Tuning a helical minibinder against a DUF6879 protein

The starting design is a 63-residue minibinder that lays two helices against a DUF6879 domain-containing protein from Micromonosporaceae. All structures here are models, and every effect on binding is calculated rather than measured.

Target sequence: MRRTLTDGDFGTEFWQQLATYQHTAWRWENQAVYEITAEQASVDAFLAGHPSDPMEDPYLAPWMRQVAEQTAAGKVIGRVRVLEEPPTDYQRWERWLDTWNTAAGEHIEYLTRTQARQLAEHSPFGKADWWLFDNARVMIMNFDANGRRIQVELTDEPEDVAAAIEFQRCAATATTGSKAAGEDSAHAAR

Starting design: MTKEEQIKELEKQIKQIKKTLKKMNKIVLKSDSGNVKRNLDNASQQGYVIIESMERAIEILEA

Folding the sequences together gives this model.
């Protein structure tokens, strides 16, 4: 079954999906920016050169504690972020924030837009972001041009799930090839 | 109450909710109870759902 989530703001059900998976969660992250009002104070502080502690942020910290609890219990959560060339200011903030996300146990890989080009053309859900949960269901997130999430769908249709699993495998191959191509010099400067 | 007054009141209430969420996070950081932490983190996530709805109402009033 494939359905649109009925609470127009993606509220409780969206967060419940991320809280209740049993074994694995994996995200394809394909937007250059995300318009999330709750993140704005942290983004602004980072861009001003005075970044705040994410563990004191009442929006960011609950997510990170949830991820830490999930990974300590043996669950696996990860994503691929597609970065613009050069990264947007939002993506610079995300890279900084990912220190805490990876410390909580999230597996995060990056592709530039150029590196991701052929892979992204074959995404089973177009330009949307999505989460694959337990190799059993997909939560699809559609965005407008400003990065505001405007629709969320949930599907467990066998064809949708099989396509998402295959895409994840291809993305893993692409990120391994990217590391082998000498991205090492970029990270040495951090 | 005018649209301008409604917007101003909603902005005030959003600010108060954000203060409450900050205080709840401080309690989480000091708590030894996993169940207390989990319940307060769930409450914080729901608090942001409430804020998003209030921001949507402001957008409608501003149109």
């Amino acid at each position: 079954m494939r359905r649109t989530l009925t609470d127009g703001d993606f509220g409780t059900e969206f967060w419940q999906q991320l809280a209740t998976y049993q074994h694995t969660a994996w995200r394809w992250e394909n937007q250059a920016v995300y318009e999330i009002t709750a993140e704005q104070a942290s983004v602004d502080a980072f861009l001003a050169g005075h970044p705040s502690d994410p563990m004191e942020d009442p929006y960011l910290a609950p997510w990170m504690r949830q991820v830490a609890e999930q990974t300590a219990a043996g669950k696996v959560i990860g994503r691929v972020r597609v970065l613009e060339e050069p990264p947007t200011d939002y993506q610079r903030w995300e890279r900084w924030l990912d220190t805490w996300n990876t410390a909580a146990g999230e597996h995060i890989e990056y592709l530039t837009r150029t590196q991701a080009r052929q892979l992204a053309e074959h995404s089973p859900f177009g330009k949307a972001d999505w989460w694959l949960f337990d190799n059993a269901r997909v939560m699809i997130m559609n965005f407008d041009a400003n990065g505001r999430r405007i629709q969320v769908e949930l599907t467990d249709e066998p064809e949708d799930v099989a396509a998402a699993i295959e895409f994840q495998r291809c993305a893993a191959t692409a990120t391994t090839g990217s590391k082998a191509a000498g991205e090492d010099s970029a990270h040495a400067a951090r | 109450m005018t649209k301008e007054e409604q917007i101003k009141e909603l902005e005030k209430q959003i600010k108060q909710i954000k203060k409450t969420l900050k205080k709840m996070n401080k309690i989480v950081l000091k708590s030894d109870s996993g169940n207390v932490k989990r319940n307060l983190d769930n409450a914080s996530q729901q608090g942001y759902v409430i804020i998003e709805s209030m921001e949507r109402a402001i957008e409608i009033l501003e149109a």

The binder's first helix sets N25, V28 and L29 against target E56, P58 and R65. On its second helix, Y48 rests on target A38, P58 and Y59, while R38, D41, R56 and E59 form salt bridges with target E69, R65, D9 and R148, respectively. Each variant is made from the current lead, initially this design, and compared with it. Mutations always refer to the binder.

E55R with E59D leaves predicted affinity about the same. R55 gives up the glutamate's packing on target T37, while the shorter D59 still pairs with target R148. The pair is tolerated but not kept.

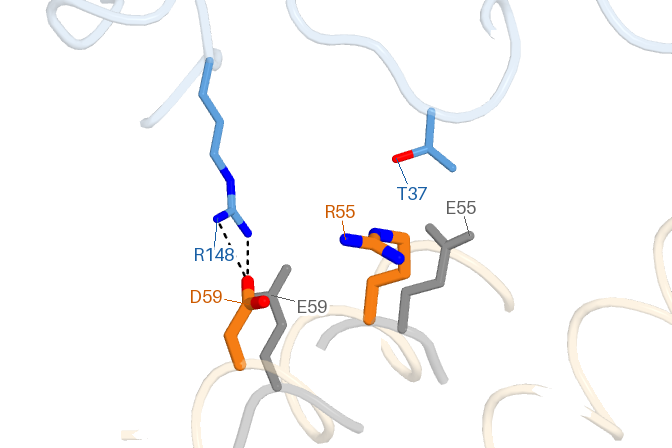
E55R and E59D near target T37 and R148, with old side chains gray, new ones orange and target residues blue. These views use one predicted model apiece and draw its polar contacts as dashes; the text follows the consensus of the predictions, so the two can differ.

N25K with S44I is strongly disfavored by the calculation, and the variant has no reliable docked position. N25 had hydrogen-bonded to target R65 and the backbone of E56, while S44 only grazed target P58 and P62. A lysine may be repelled by that arginine, but either mutation could be responsible.

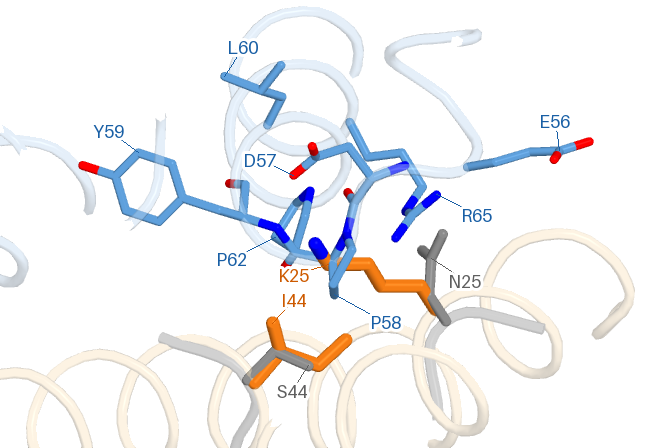
N25K and S44I, laid onto the earlier design's pose, near target E56, P58, P62 and R65.

With L21E, predicted affinity decreases. The leucine lightly touches target P58, and with glutamate the binder cannot be placed confidently. A charge may be unwelcome beside the nonpolar proline ring.

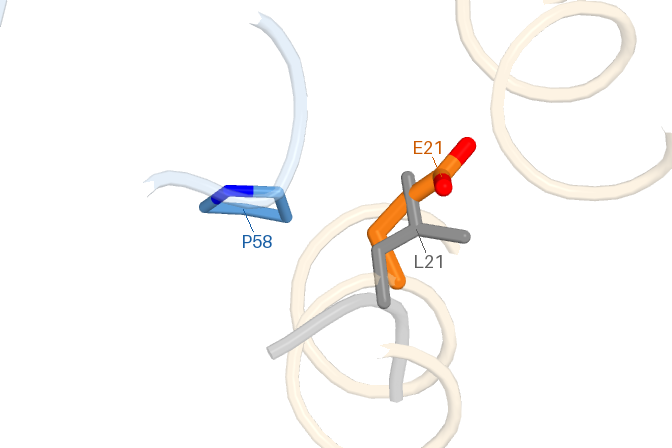
L21E beside target P58.

Y48F is computed to be favorable and becomes the current lead. Phenylalanine packs against the same target residues as tyrosine: A38, P58 and Y59. Only the hydroxyl is gone, which suggests that this largely nonpolar patch does not repay the cost of stripping water from a polar group.

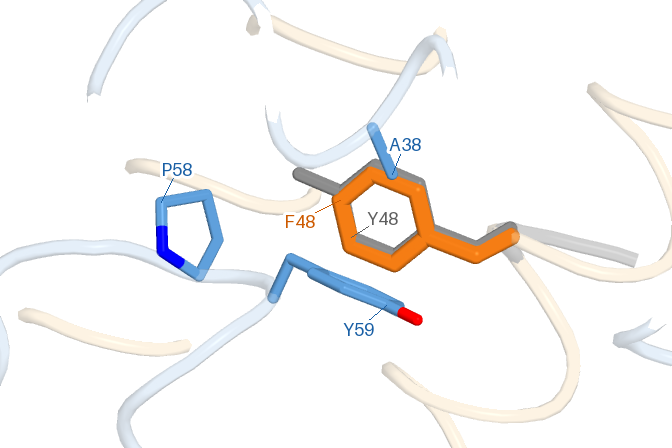
Y48F among target A38, P58 and Y59.

Combining D41E and Q45R sharply decreases predicted affinity and leaves the binding mode uncertain. D41 had packed on target P62 and paired with R65, while Q45 brushed target W15, P62, W63 and Q66. Both replacements are longer and may not fit here, though their effects cannot be separated.

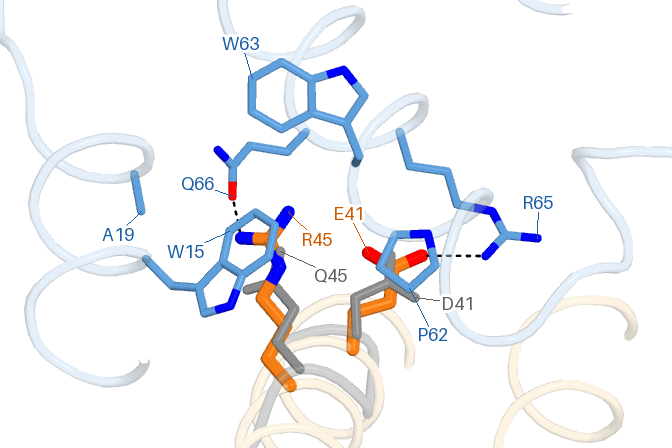
D41E and Q45R near target W15, P62, W63, R65 and Q66.

The calculation disfavors L29W. Leucine packs on target E56, whereas tryptophan leans on neighboring M55 instead. The large ring finds a contact, but apparently suits this spot less well than the smaller side chain.

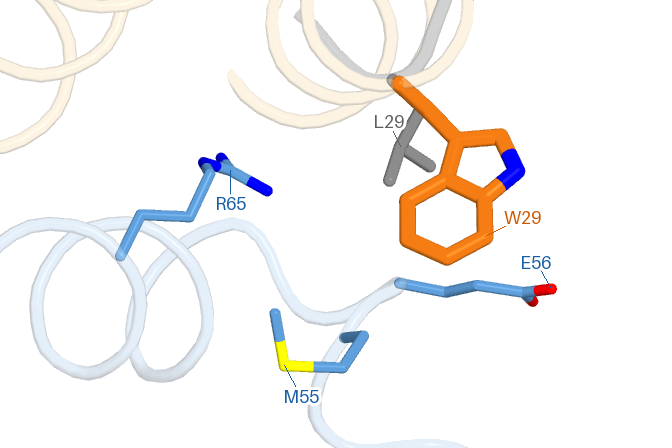
L29W near target M55, E56 and R65.

R38Y together with E52Y is computed to be very unfavorable, with no dependable model of the complex. In the lead, R38 forms a salt bridge with target E69 and E52 packs on target F10. Tyrosine cannot preserve that charge pair, although the added bulk at position 52 could matter too.

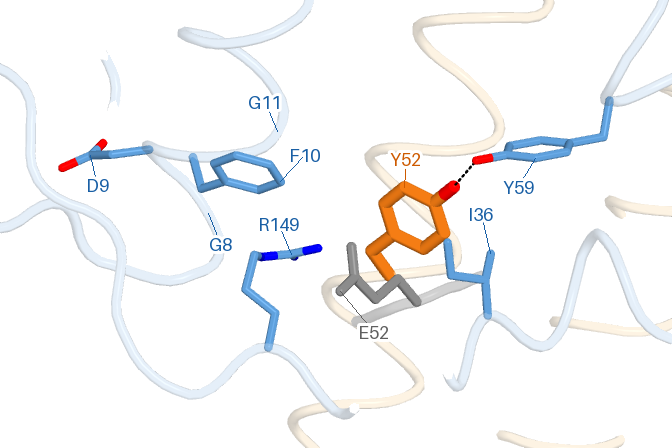
E52Y near target F10, G11, Y59 and R149.

For L21A, predicted affinity increases, and the mutation joins Y48F in the lead. Alanine, like leucine, only skims target P58, and binder N25 stops packing on that proline, so the contacts do not explain the gain. Taken with L21E, the result suggests that a small, uncharged residue suits this position.

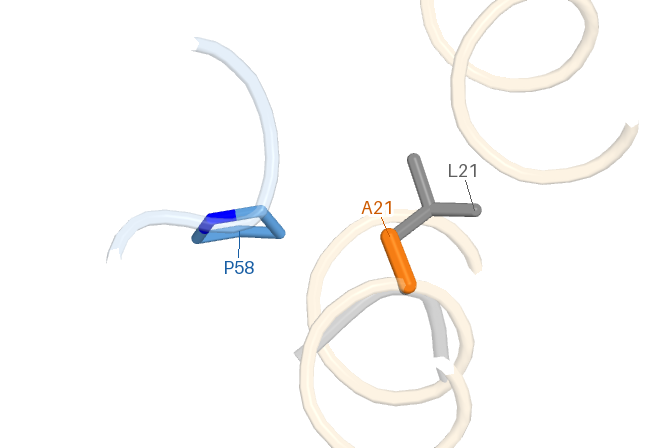
L21A beside target P58.

D41E returns alongside E59P, and the pair is heavily disfavored by the calculation. No convincing docked arrangement emerges. The original residues formed salt bridges with target R65 and R148, respectively. Proline removes a charge and tends to disrupt helices, so this result cannot be pinned on D41E.

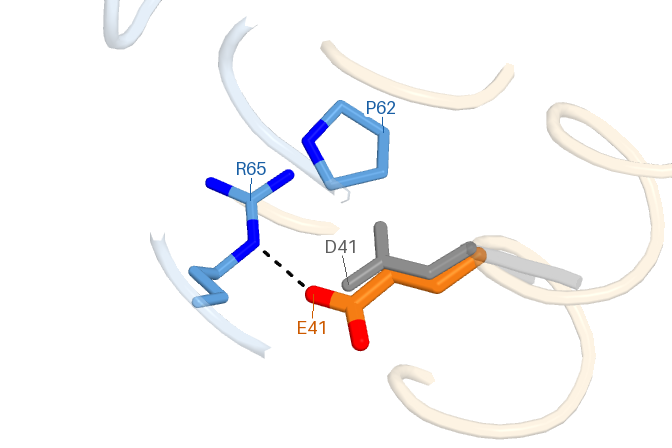
D41E near target P62 and R65.

L29E makes little difference to predicted affinity and is not carried forward. In the current lead, leucine only brushes target M55 and R65; glutamate is similarly loose against M55 and E56. Elsewhere, binder V49 gains packing on target F10 and binder E52 hydrogen-bonds to its backbone, without a net benefit. Position 29 seems not to need a hydrophobic side chain.

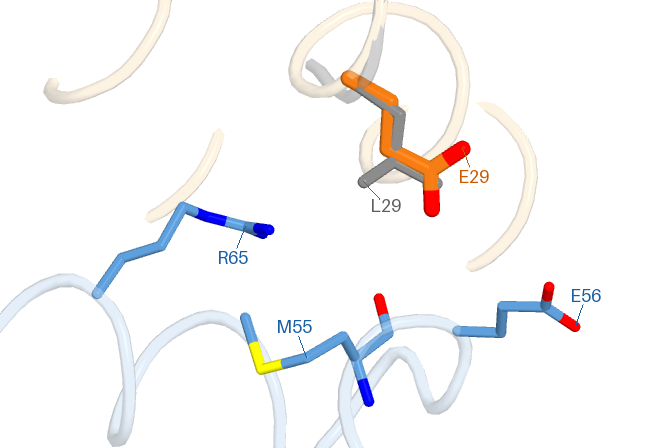
L29E near target M55, E56 and R65.

Predicted affinity decreases steeply for D41N with Q45Y, and the binder's placement becomes unreliable. Asparagine lacks the charge that D41 offered target R65, while tyrosine puts a bulky ring where Q45 packed on target W15. Either could account for the loss.

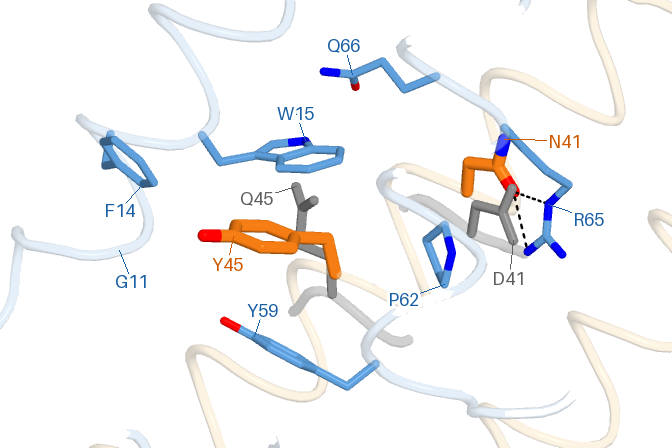
D41N and Q45Y near target W15, P62, R65 and Q66.

R56K is computed to be roughly neutral, so the lead keeps its arginine. That residue makes only glancing contact with target D7, whereas lysine packs against it and forms a salt bridge. An exposed charge pair competes with water, which may be why it adds so little.

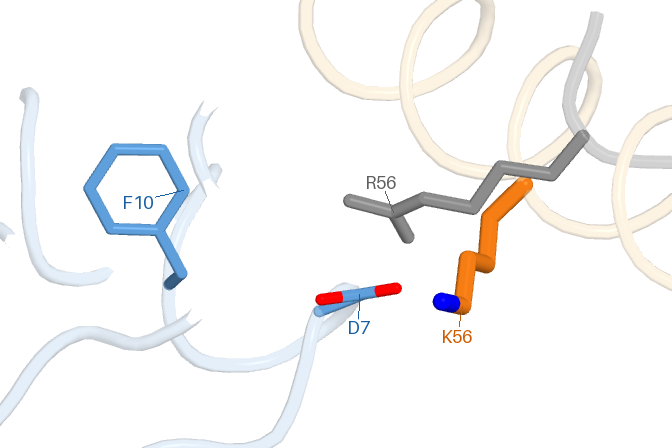
R56K near target D7 and F10.

The calculation favors N42Y with S44M, and both enter the lead. Methionine packs on target P58 and P62, which serine scarcely reached, while neither residue at position 42 holds a steady target contact. Binder N25 also regains its packing on target P58, and binder R38 now packs on target E69. A flexible, nonpolar chain against the prolines is a plausible source of the gain, but neither mutation is tested alone.

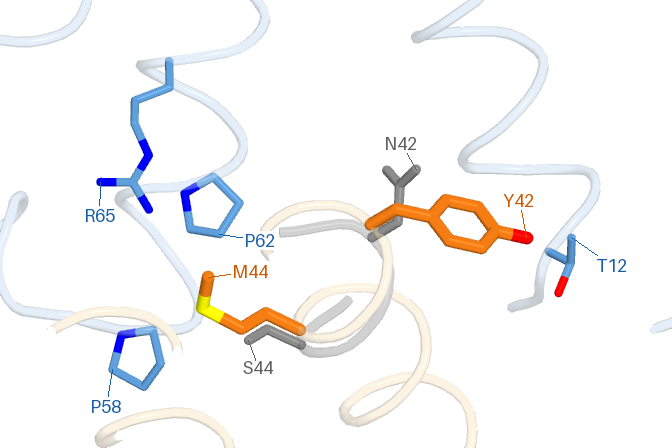
N42Y and S44M near target T12, P58, P62 and R65.

V49A increases predicted affinity and is carried forward. Both valine and alanine pack on target G11, but new contacts appear along the binder helix: Y42 packs on target W15, Q45 hydrogen-bonds to target Q66, and R56 to the backbone of target R149. Glycine has no side chain, so a small partner may let the two helices settle closer together.

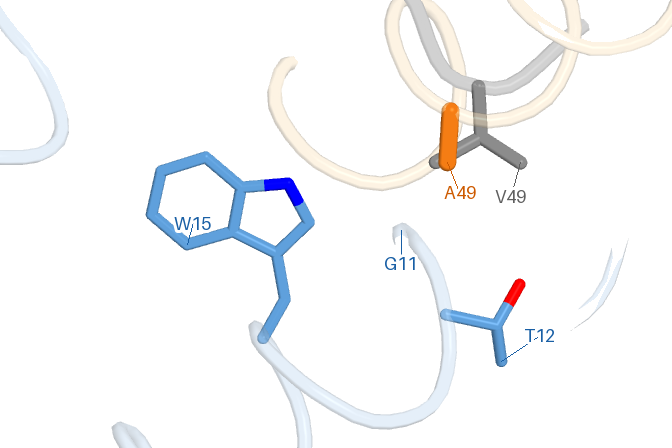
V49A near target G11, T12 and W15.

F48W is computed to be highly unfavorable. Tryptophan keeps the packing on target A38, P58 and Y59 and even adds a hydrogen bond to the P58 backbone. However, binder Y42 leaves target W15, and binder R56 loses its hydrogen bond to target R149 as it moves away from the like-charged R148. The larger ring may shift the helix, costing more than the new bond supplies.

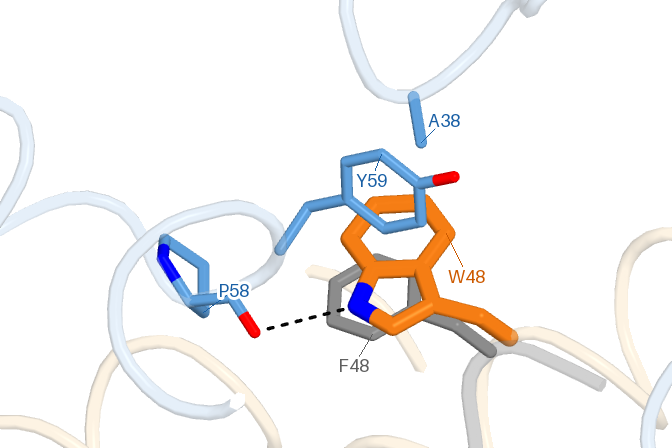
F48W among target A38, P58 and Y59.

With L29F, predicted affinity decreases. Leucine's light contacts with target M55, E56 and R65 give way to no lasting contact at all. Binder Y42 moves from target W15 to Q16, and binder E55 gains a hydrogen bond to target T37, but the links from binder Q45 to target Q66 and binder E52 to target R149 disappear. As with tryptophan, an aromatic ring seems a poor fit here.

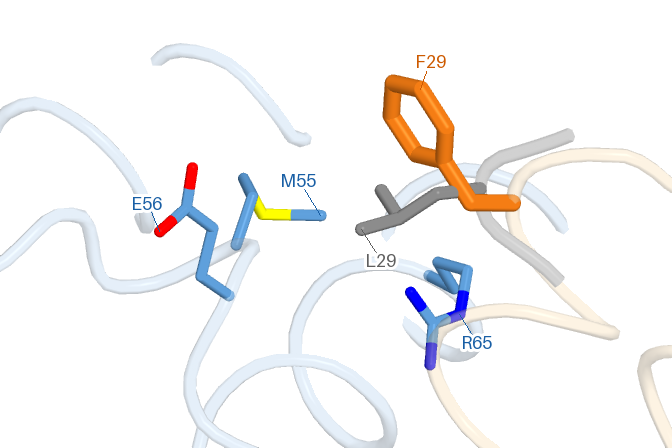
L29F near target M55, E56 and R65.

E52W with E55Q is strongly disfavored by the calculation. W52 trades a salt bridge with target R149 for packing on D7 and F10, while Q55 keeps the packing on target T37 and adds a hydrogen bond. Binder L29 gains packing on target E56, but the Y42, Q45 and R56 contacts that arrived with V49A are lost. Since position 55 tolerated arginine in an earlier pair, W52 is the likelier cause, though this is not isolated.

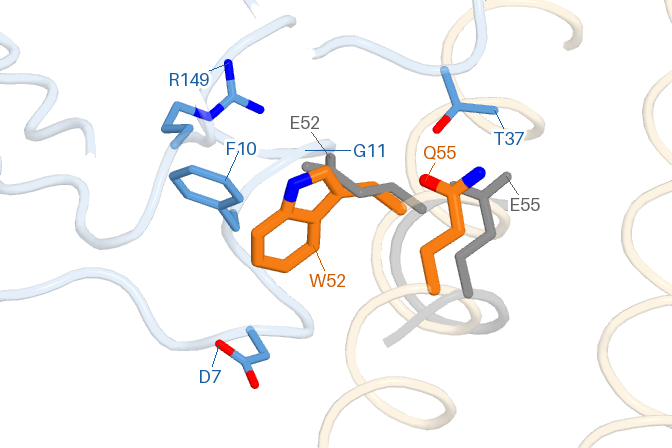
E52W and E55Q near target D7, F10, T37 and R149.

The best design overall carries L21A, N42Y, S44M, Y48F and V49A. Its predicted affinity is far higher than that of the starting design, and its interface is modelled with confidence.

Final design: MTKEEQIKELEKQIKQIKKTAKKMNKIVLKSDSGNVKRNLDYAMQQGFAIIESMERAIEILEA

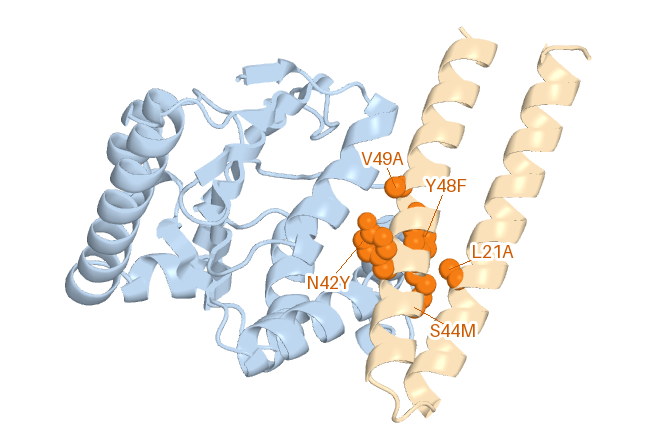
The whole final complex, with the target pale blue, the binder pale orange and side chains that differ from the start as orange spheres.

Against this target, the predictions favor a nonpolar center with carefully sized side chains. Binder position 48 does best with phenylalanine against target A38, P58 and Y59, and alanine suits both position 49, opposite target G11, and position 21, beside target P58. M44 and Y42 are favored as a pair, ultimately covering target P58 and P62, and W15 and A19, respectively.

Around this center, the favored models keep a polar network: binder N25 with target R65 and the M55 and E56 backbone, binder Q45 with target Q66, and salt bridges from binder R38, D41, E52, R56 and E59 to target E69, R65, R149, D7 and R148, respectively. Evidence for keeping N25, R38, D41, Q45 and E52 comes only from paired mutations. There is some latitude for lysine at 56, glutamate at 29, or arginine at 55 with aspartate at 59. The calculations argue against glutamate at 21, aromatic rings at 29 and tryptophan at 48, and, less certainly, against large rings at 52 and proline at 59.